# Designing a nanobody against methyltransferase type 12

The target is methyltransferase type 12 from Candidatus Pelagibacterales.

Target sequence: MKYPGAELDNFDKATIWRKYIFFQIKKFIKGNVLEVGAGIGSFTNNYKNLPNKITLSEIDQENLSLIKKKFKDANINFTGDLTKNIKRNFDTIMYLNVLEHIEDDTKEINEAFQKLNPGGFLVILVPAHNNLYSEFDKAIGHFRRYEIKYFRNLKVNNSKLIKLNFLDSAGYFLYYINKIFFKKEVYPSKLKIYIWDKFFTPITFILDKILFYKFGKNILYVIQKSDT

Starting nanobody, numbered sequentially along its chain: QVQLVESGGGLVQAGGSLRLSCAASGSISRIVERGWYRQAPGKQRELVAVITRGGKAKYADSVEGRSTISSDNAKNTVYLQLSSLKPEDTAVYYCNALKLLGYSGFDYRDYWGQGTQVTVSS

In silico complex, binder last:
Amino acid sequence: MKYPGAELDNFDKATIWRKYIFFQIKKFIKGNVLEVGAGIGSFTNNYKNLPNKITLSEIDQENLSLIKKKFKDANINFTGDLTKNIKRNFDTIMYLNVLEHIEDDTKEINEAFQKLNPGGFLVILVPAHNNLYSEFDKAIGHFRRYEIKYFRNLKVNNSKLIKLNFLDSAGYFLYYINKIFFKKEVYPSKLKIYIWDKFFTPITFILDKILFYKFGKNILYVIQKSDT
Amino acid sequence: QVQLVESGGGLVQAGGSLRLSCAASGSISRIVERGWYRQAPGKQRELVAVITRGGKAKYADSVEGRSTISSDNAKNTVYLQLSSLKPEDTAVYYCNALKLLGYSGFDYRDYWGQGTQVTVSS
Repeated sequence: MKYPGAELDNFDKATIWRKYIFFQIKKFIKGNVLEVGAGIGSFTNNYKNLPNKITLSEIDQENLSLIKKKFKDANINFTGDLTKNIKRNFDTIMYLNVLEHIEDDTKEINEAFQKLNPGGFLVILVPAHNNLYSEFDKAIGHFRRYEIKYFRNLKVNNSKLIKLNFLDSAGYFLYYINKIFFKKEVYPSKLKIYIWDKFFTPITFILDKILFYKFGKNILYVIQKSDT
Repeated sequence: QVQLVESGGGLVQAGGSLRLSCAASGSISRIVERGWYRQAPGKQRELVAVITRGGKAKYADSVEGRSTISSDNAKNTVYLQLSSLKPEDTAVYYCNALKLLGYSGFDYRDYWGQGTQVTVSS
């Protein structure tokens, strides 16, 4: 018998946000693809039907079991290995909200980049702005939030900078409105996530463009490996 | 998968104290919050106390000032100390863990223990 009052989270979470991210990065999803830290495969849903060879990496055993079951009918490879230990190369490697959970992030970037085939893309999405670091970030295991200058000054041998910009300007401005009027929520409620995703994410799609991607709660960083 | 096992319930006289324990096992590395809820007969389940992985605690108004939630990360165990117990504290007490299933902060799953009965006699 299941426990009384057990809560199962049946709401789709941030699905429009994930579609927006897919729209931003879909042209970089080529060939053999590695998604690092696939979690429960929520982003994977956006590209799983493309003709790519897909590998999902996930170190959490419960998550790994969930995505194996979720995608059992798809031609997808699964691994519990860290990127450095995967014995093949990729045309696309994606770290979507993962790098901030890794203590030596610069080392991880360089190791991931070494796993790219020539002409391949490393795609990184991370939370922005050190001054937005909160109890939420600490509670979910973030070592840091990022300043855009970290990526601007980052030297990765044989790389070409393809994209470096902010995303989620609506969320950025809502945070400061929230900070003035709200106090000490650690985790956003399911309703707040739903409202943000359904109503403010379409706004941010337009607002990010109008603001030339110069403001946002997230940083998108894309580098390409030289042909040599 | 996370398993939670409560202990420390039982019969206690009014004015007394008790300490509930909740040990976690399984895939626990992504647990971001631990807590205690209670359900009295004929009532809805209510929050008693929660503690984040960062150590921040929150208490329900009904137990603030007479309860303490703490954690022992080495044992993967969360404790609830209740003092100045009242008959109104009689309930089944449930351990809760909130696990982050993804990395973006949107995908949470709650895990629950089986519950432990606390009975406060007058």

All structures and outcomes here are computed predictions, not experimental measurements.

## Step 1: L100M and L101D

If the binder carried L100M and L101D in CDR3, would its predicted binding get stronger? No, it would stay about the same. Met100 packs against the target's Ile140 as leucine does, and Asp101 keeps the contact with target Ile40 and the backbone hydrogen bond to Asn63. The starting design remains the incumbent.

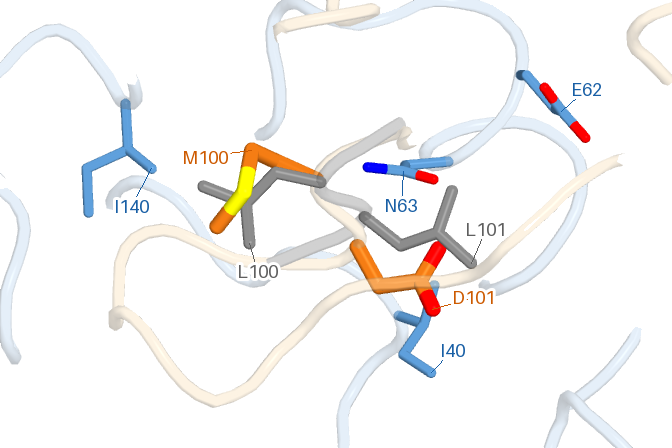
L100M and L101D near target Ile40, Asn63 and Ile140, with old side chains gray, new ones orange and target residues blue. Only one of the repeated predictions is pictured each time, with dashes for its possible hydrogen bonds; only those that persist from model to model count as bonds in the text.

## Step 2: F106Y

What is the predicted binding consequence of F106Y in CDR3? Binding is essentially unaltered. Tyrosine keeps phenylalanine's contacts with target Ala14 and Trp196, trading Lys13 and Ile193 for Trp17. Either ring seems to suit this largely hydrophobic patch, and Phe106 stays.

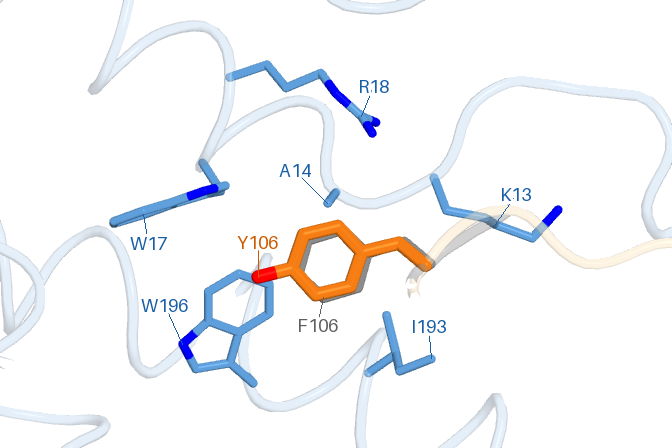
F106Y with target Lys13, Ala14, Trp17, Ile193 and Trp196.

## Step 3: R30L and E33K

Is the CDR1 pair R30L and E33K predicted to improve on the incumbent? No, the two designs are roughly equal. Leu30 rests against the target's Asp60, which arginine only grazes. Lys33 packs on target Tyr187 just as glutamate does, suggesting that charge matters little to this contact. Neither mutation is kept.

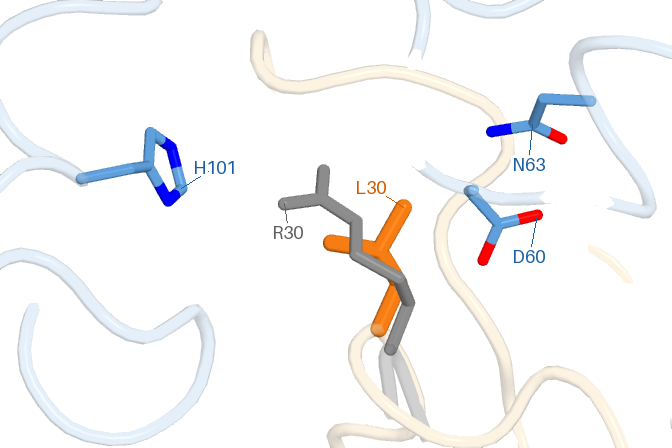
R30L with target Asp60, Asn63 and His101.

## Step 4: G54L

Would G54L in CDR2 strengthen predicted binding? No, it would stay about level. Like glycine, leucine only brushes the target's Glu135. The binder gains salt bridges to target Glu135 and Lys190 but loses others to Asp60 and Glu62, and Gly54 stays.

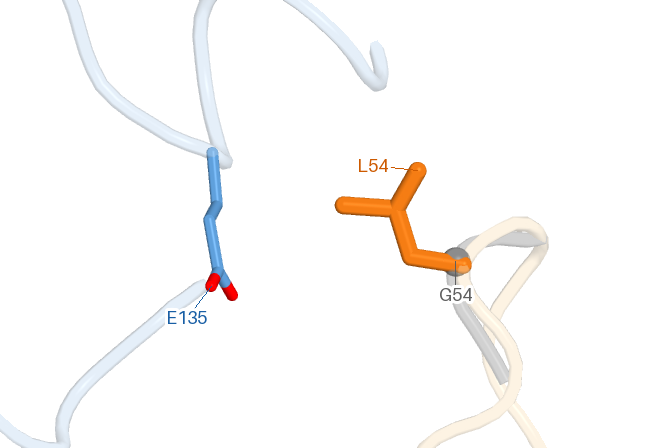
G54L beside target Glu135, with the old binder laid onto the new pose.

## Step 5: D110N

What does D110N in CDR3 mean for predicted binding? Binding is enhanced. Asp110 scarcely reaches the target's Glu7, whereas Asn110 hydrogen-bonds to the backbone of target Gly5 and Ala6, packs against Ala6 and bonds to Asp9 through its own backbone. The binder's Val50 and Lys58 also meet target Tyr3.

Replacing a negative charge with an amide that can donate hydrogen bonds probably lets this acidic N-terminal stretch settle closer. This design becomes the incumbent.

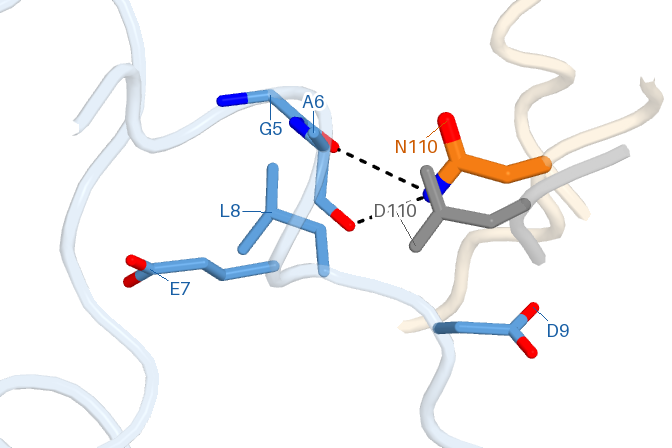
D110N with the target segment from Gly5 to Asp9.

## Step 6: K58G and L101D

Are K58G in CDR2 and L101D in CDR3 predicted to be an improvement? No, they are a large step backward, and the binder cannot be placed with confidence. In the incumbent, Lys58 lies against target Tyr3, and Leu101 against target Phe11 and Ile40.

Glycine removes one side chain, while aspartate brings charge to a hydrophobic contact. L101D was tolerated in step 1, but in a different background, so neither mutation can be blamed alone. Both are dropped.

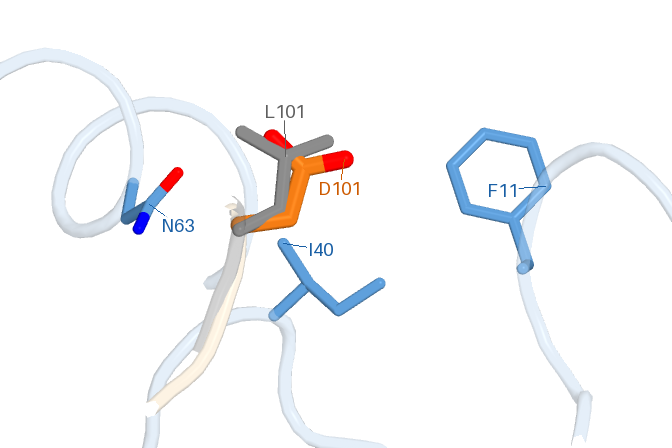
L101D with target Phe11, Ile40 and Asn63.

## Step 7: Y108F

If the binder carried Y108F in CDR3, would predicted binding get stronger? No, it would hardly change. The ring still packs on target Tyr187 and picks up Ile140, while giving up Leu8 and a backbone hydrogen bond with Asn10. The hydroxyl appears dispensable, but Tyr108 stays.

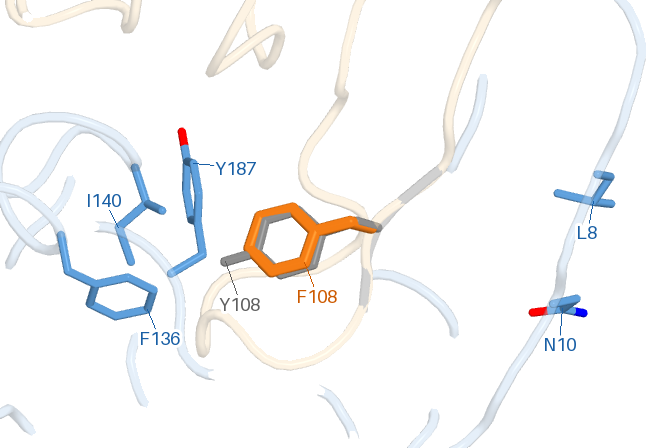
Y108F with target Leu8, Asn10, Ile140 and Tyr187.

## Step 8: V32D

How does V32D in CDR1 affect predicted binding? Binding is greatly reduced. Val32 nestles against the target's Ala139, Ile140 and Tyr187. Aspartate makes only glancing contact with Ala139 and Tyr187, and the pose shifts. A carboxylate is probably too costly to strip of water in this nonpolar spot, so the mutation is discarded.

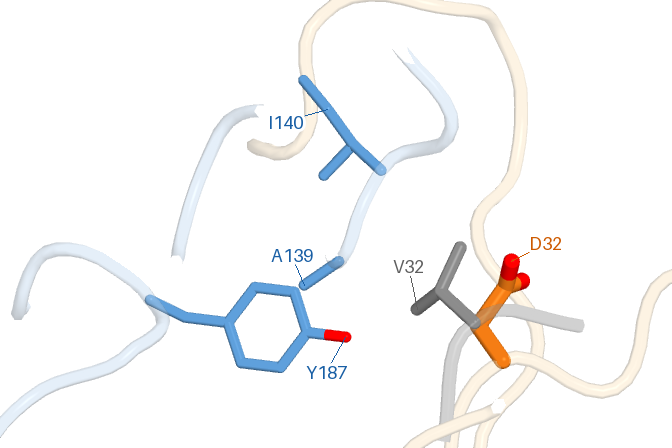
V32D with target Ala139, Ile140 and Tyr187.

## Step 9: S104H

Is S104H in CDR3 expected to beat the incumbent? No, it is roughly equal. Histidine keeps serine's packing and hydrogen bond with target Asn97 and adds a bond to Arg18. The site seems to have room for a larger polar group without rewarding it, and Ser104 stays.

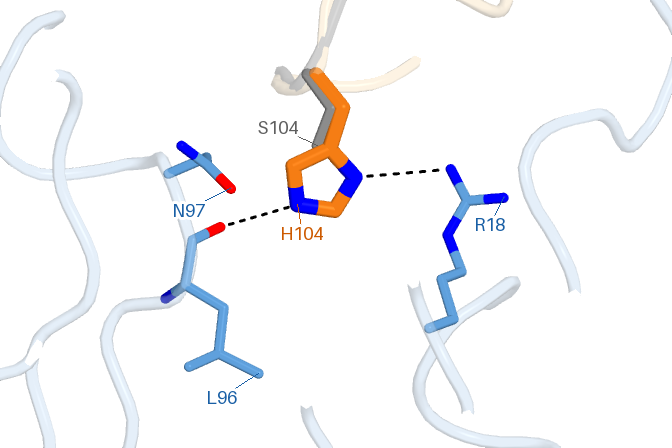
S104H with target Arg18, Leu96 and Asn97.

## Step 10: R109K

Would R109K in CDR3 make predicted binding stronger? No, it would remain much the same. Lysine loses arginine's contact with target Phe11 but preserves the salt bridge to Glu62. Either positive side chain apparently serves, and Arg109 is retained.

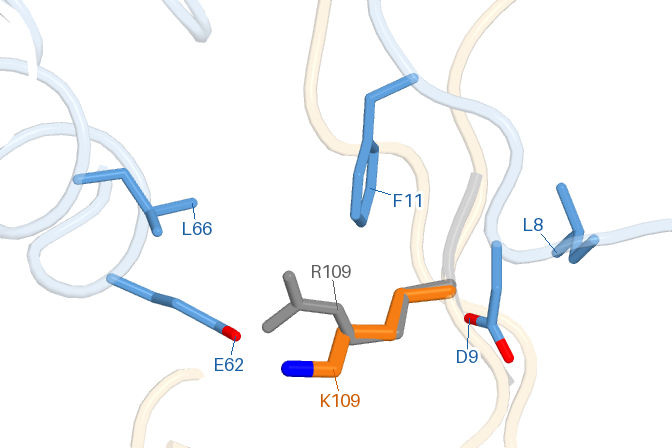
R109K with target Phe11, Glu62 and Leu66.

## Step 11: V32I

What is the predicted consequence of V32I in CDR1? Binding is practically unaltered. Isoleucine covers the same target residues as valine, Ala139, Ile140 and Tyr187, and adds a backbone hydrogen bond to Tyr187. A slightly larger, uncharged branched side chain seems to fit, but the incumbent stands.

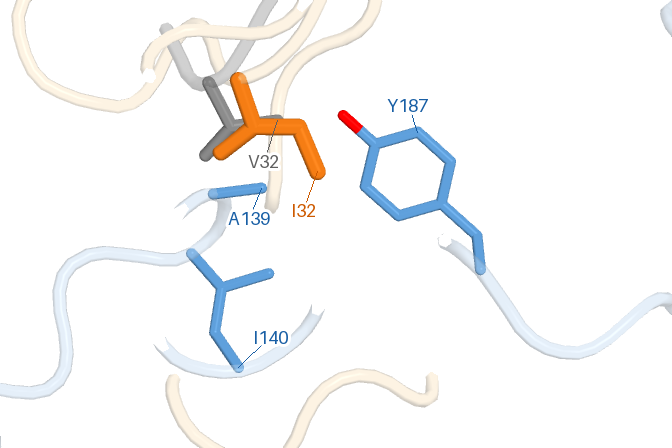
V32I with target Ala139, Ile140 and Tyr187.

## Step 12: L98K

Is L98K in CDR3 predicted to improve on the incumbent? Yes, it is an improvement. Leu98 packs against target Gly5, Leu8 and Tyr187, while lysine only skims Tyr187, so its own contacts do not explain the gain.

Elsewhere, binder contacts with target Tyr3 disappear, Asn110 pairs backbone to backbone with target Glu7, and the binder's Tyr111 meets Ala6. The target's N-terminal stretch may have found a better arrangement. Lys98 joins Asn110 in the new incumbent.

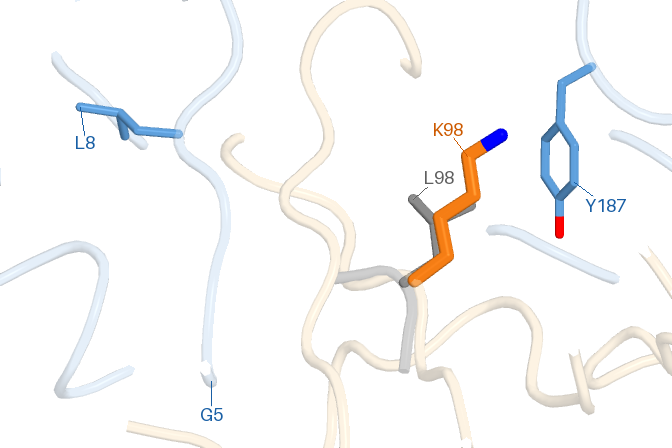
L98K with target Gly5, Leu8 and Tyr187.

## Step 13: L100F

If the binder carried L100F in CDR3, would predicted binding get stronger? No, it would weaken sharply. Leu100 now sits only loosely against the target, whereas phenylalanine packs on target Phe136, Ile140 and Tyr187. Meanwhile, the binder's Tyr103 loses touch with target Gly39.

Since flexible methionine was tolerated in step 1, the rigid ring may crowd the loop, though the contacts do not establish this. Leu100 stays.

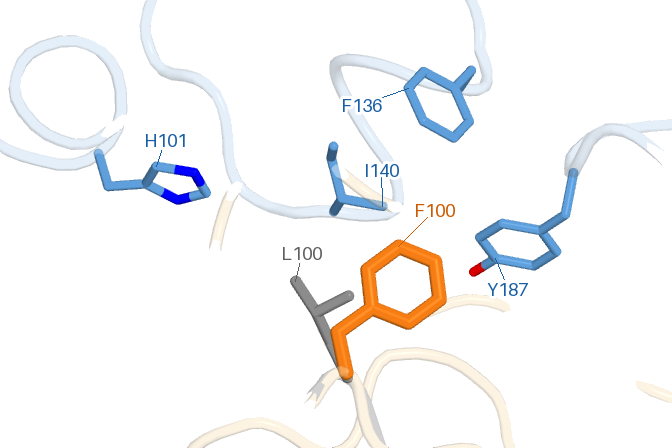
L100F with target His101, Phe136, Ile140 and Tyr187.

## Step 14: V32T and Y103L

What do V32T in CDR1 and Y103L in CDR3 mean for predicted binding? Binding is enhanced. Threonine, shaped much like valine, keeps the contacts with target Ala139, Ile140 and Tyr187, and its hydroxyl adds a hydrogen bond to Tyr187.

Leu103 gives up tyrosine's contacts with target Gly37, Gly39 and Glu58, including the hydrogen bond to Glu58. It still packs on Val98 and His101 and keeps the backbone bond to His101. Neither mutation is tested alone, so the credit belongs to the pair, and both enter the incumbent.

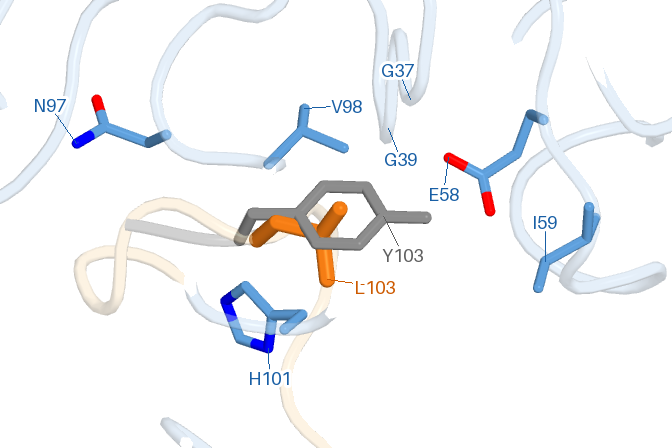
Y103L with target Gly37, Gly39, Glu58, Val98 and His101.

## Step 15: G54N

Is G54N in CDR2 predicted to be an improvement? No, it is a large step backward. Glycine lies at the fringe of target Lys138 and Ala139, while asparagine packs on Lys138 and hydrogen-bonds to Glu135.

However, the binder's Thr32 loses its packing on target Tyr187, and its Phe106 and Asp107 lose a backbone hydrogen bond and a salt bridge to target Lys13. Leucine was tolerated in step 4, so size alone is an unlikely cause; the new contacts may pull the binder out of position. Gly54 stays.

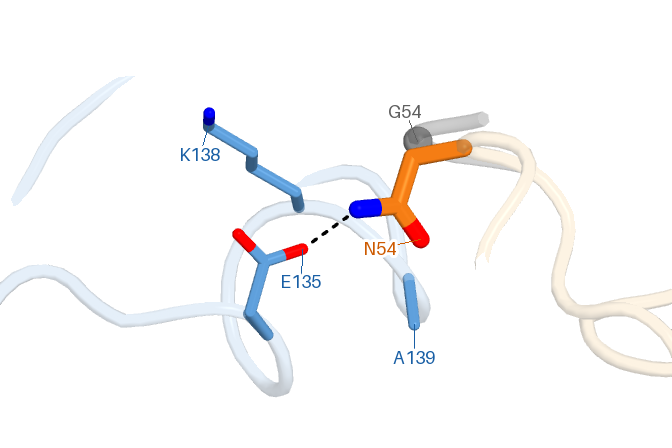
G54N with target Glu135, Lys138 and Ala139.

## Step 16: E33Q

Would E33Q in CDR1 strengthen predicted binding? No, it would stay about the same. Glutamine packs on target Tyr187, as glutamate and lysine do, again suggesting indifference to charge. Glu33 is retained.

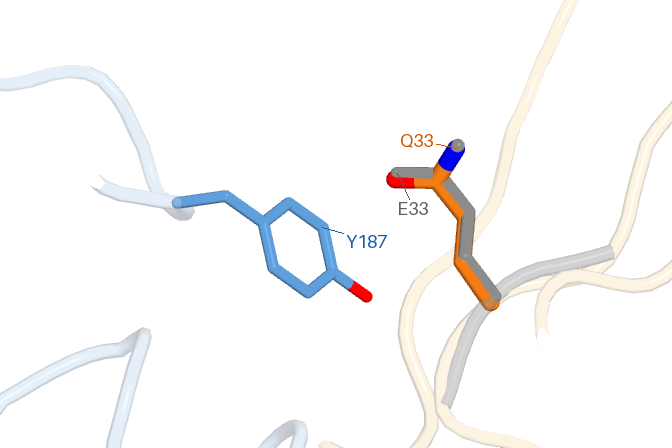
E33Q beside target Tyr187.

## Step 17: G102D

What is the predicted consequence of G102D in CDR3? Binding is largely unaltered. Glycine makes little contact, while aspartate forms a salt bridge with target Arg18. Losses elsewhere, including the binder's hold on target Ala6 and its backbone bond to Lys13, may offset that gain. The mutation is not kept.

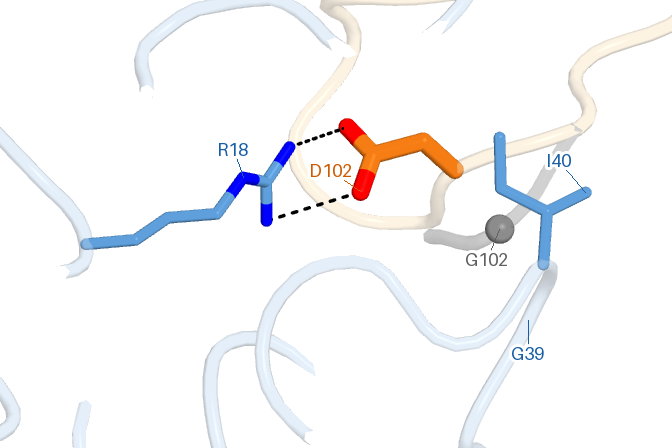
G102D with target Arg18, Gly39 and Ile40.

## What this target wants from a binder

The best design is the incumbent from step 14, carrying V32T, L98K, Y103L and D110N. It is predicted to bind far better than the starting nanobody, with a confidently modelled interface.

Final sequence: QVQLVESGGGLVQAGGSLRLSCAASGSISRITERGWYRQAPGKQRELVAVITRGGKAKYADSVEGRSTISSDNAKNTVYLQLSSLKPEDTAVYYCNAKKLLGLSGFDYRNYWGQGTQVTVSS

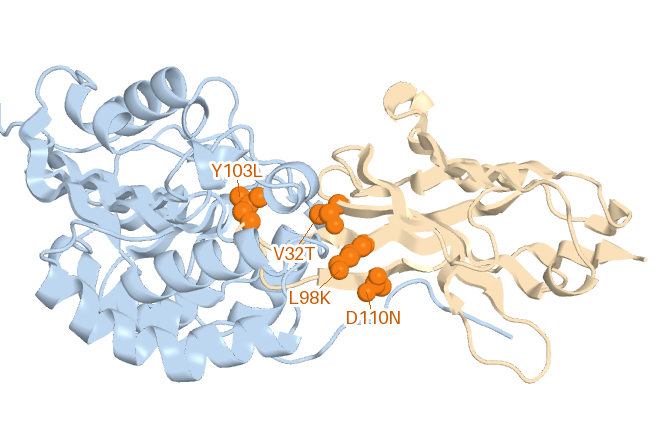
The whole final complex, with the target pale blue, the binder pale orange and side chains that differ from the start as orange spheres.

The predictions favor a compact, uncharged, branched side chain at binder position 32, against target Ala139, Ile140 and Tyr187. They accept either phenylalanine or tyrosine at 108 beside Tyr187, and at 106 against target Ala14, Trp17 and Trp196. Leucine suffices at 103, against target Val98 and His101, at least alongside Thr32.

In the model, positive side chains at binder positions 99 and 109 pair with the acidic patch at target Asp60 and Glu62. Along the target's N-terminal stretch, the predictions favor asparagine over aspartate at binder position 110 and lysine over leucine at 98, with the binder's Asn110 and Trp112 making backbone hydrogen bonds to target Glu7 and Gly5.

The predictions argue against aspartate at binder position 32, phenylalanine at 100, asparagine at 54, and K58G combined with L101D. They also caution against judging a side chain only by the contacts it adds, since a local gain can come with losses elsewhere in the interface.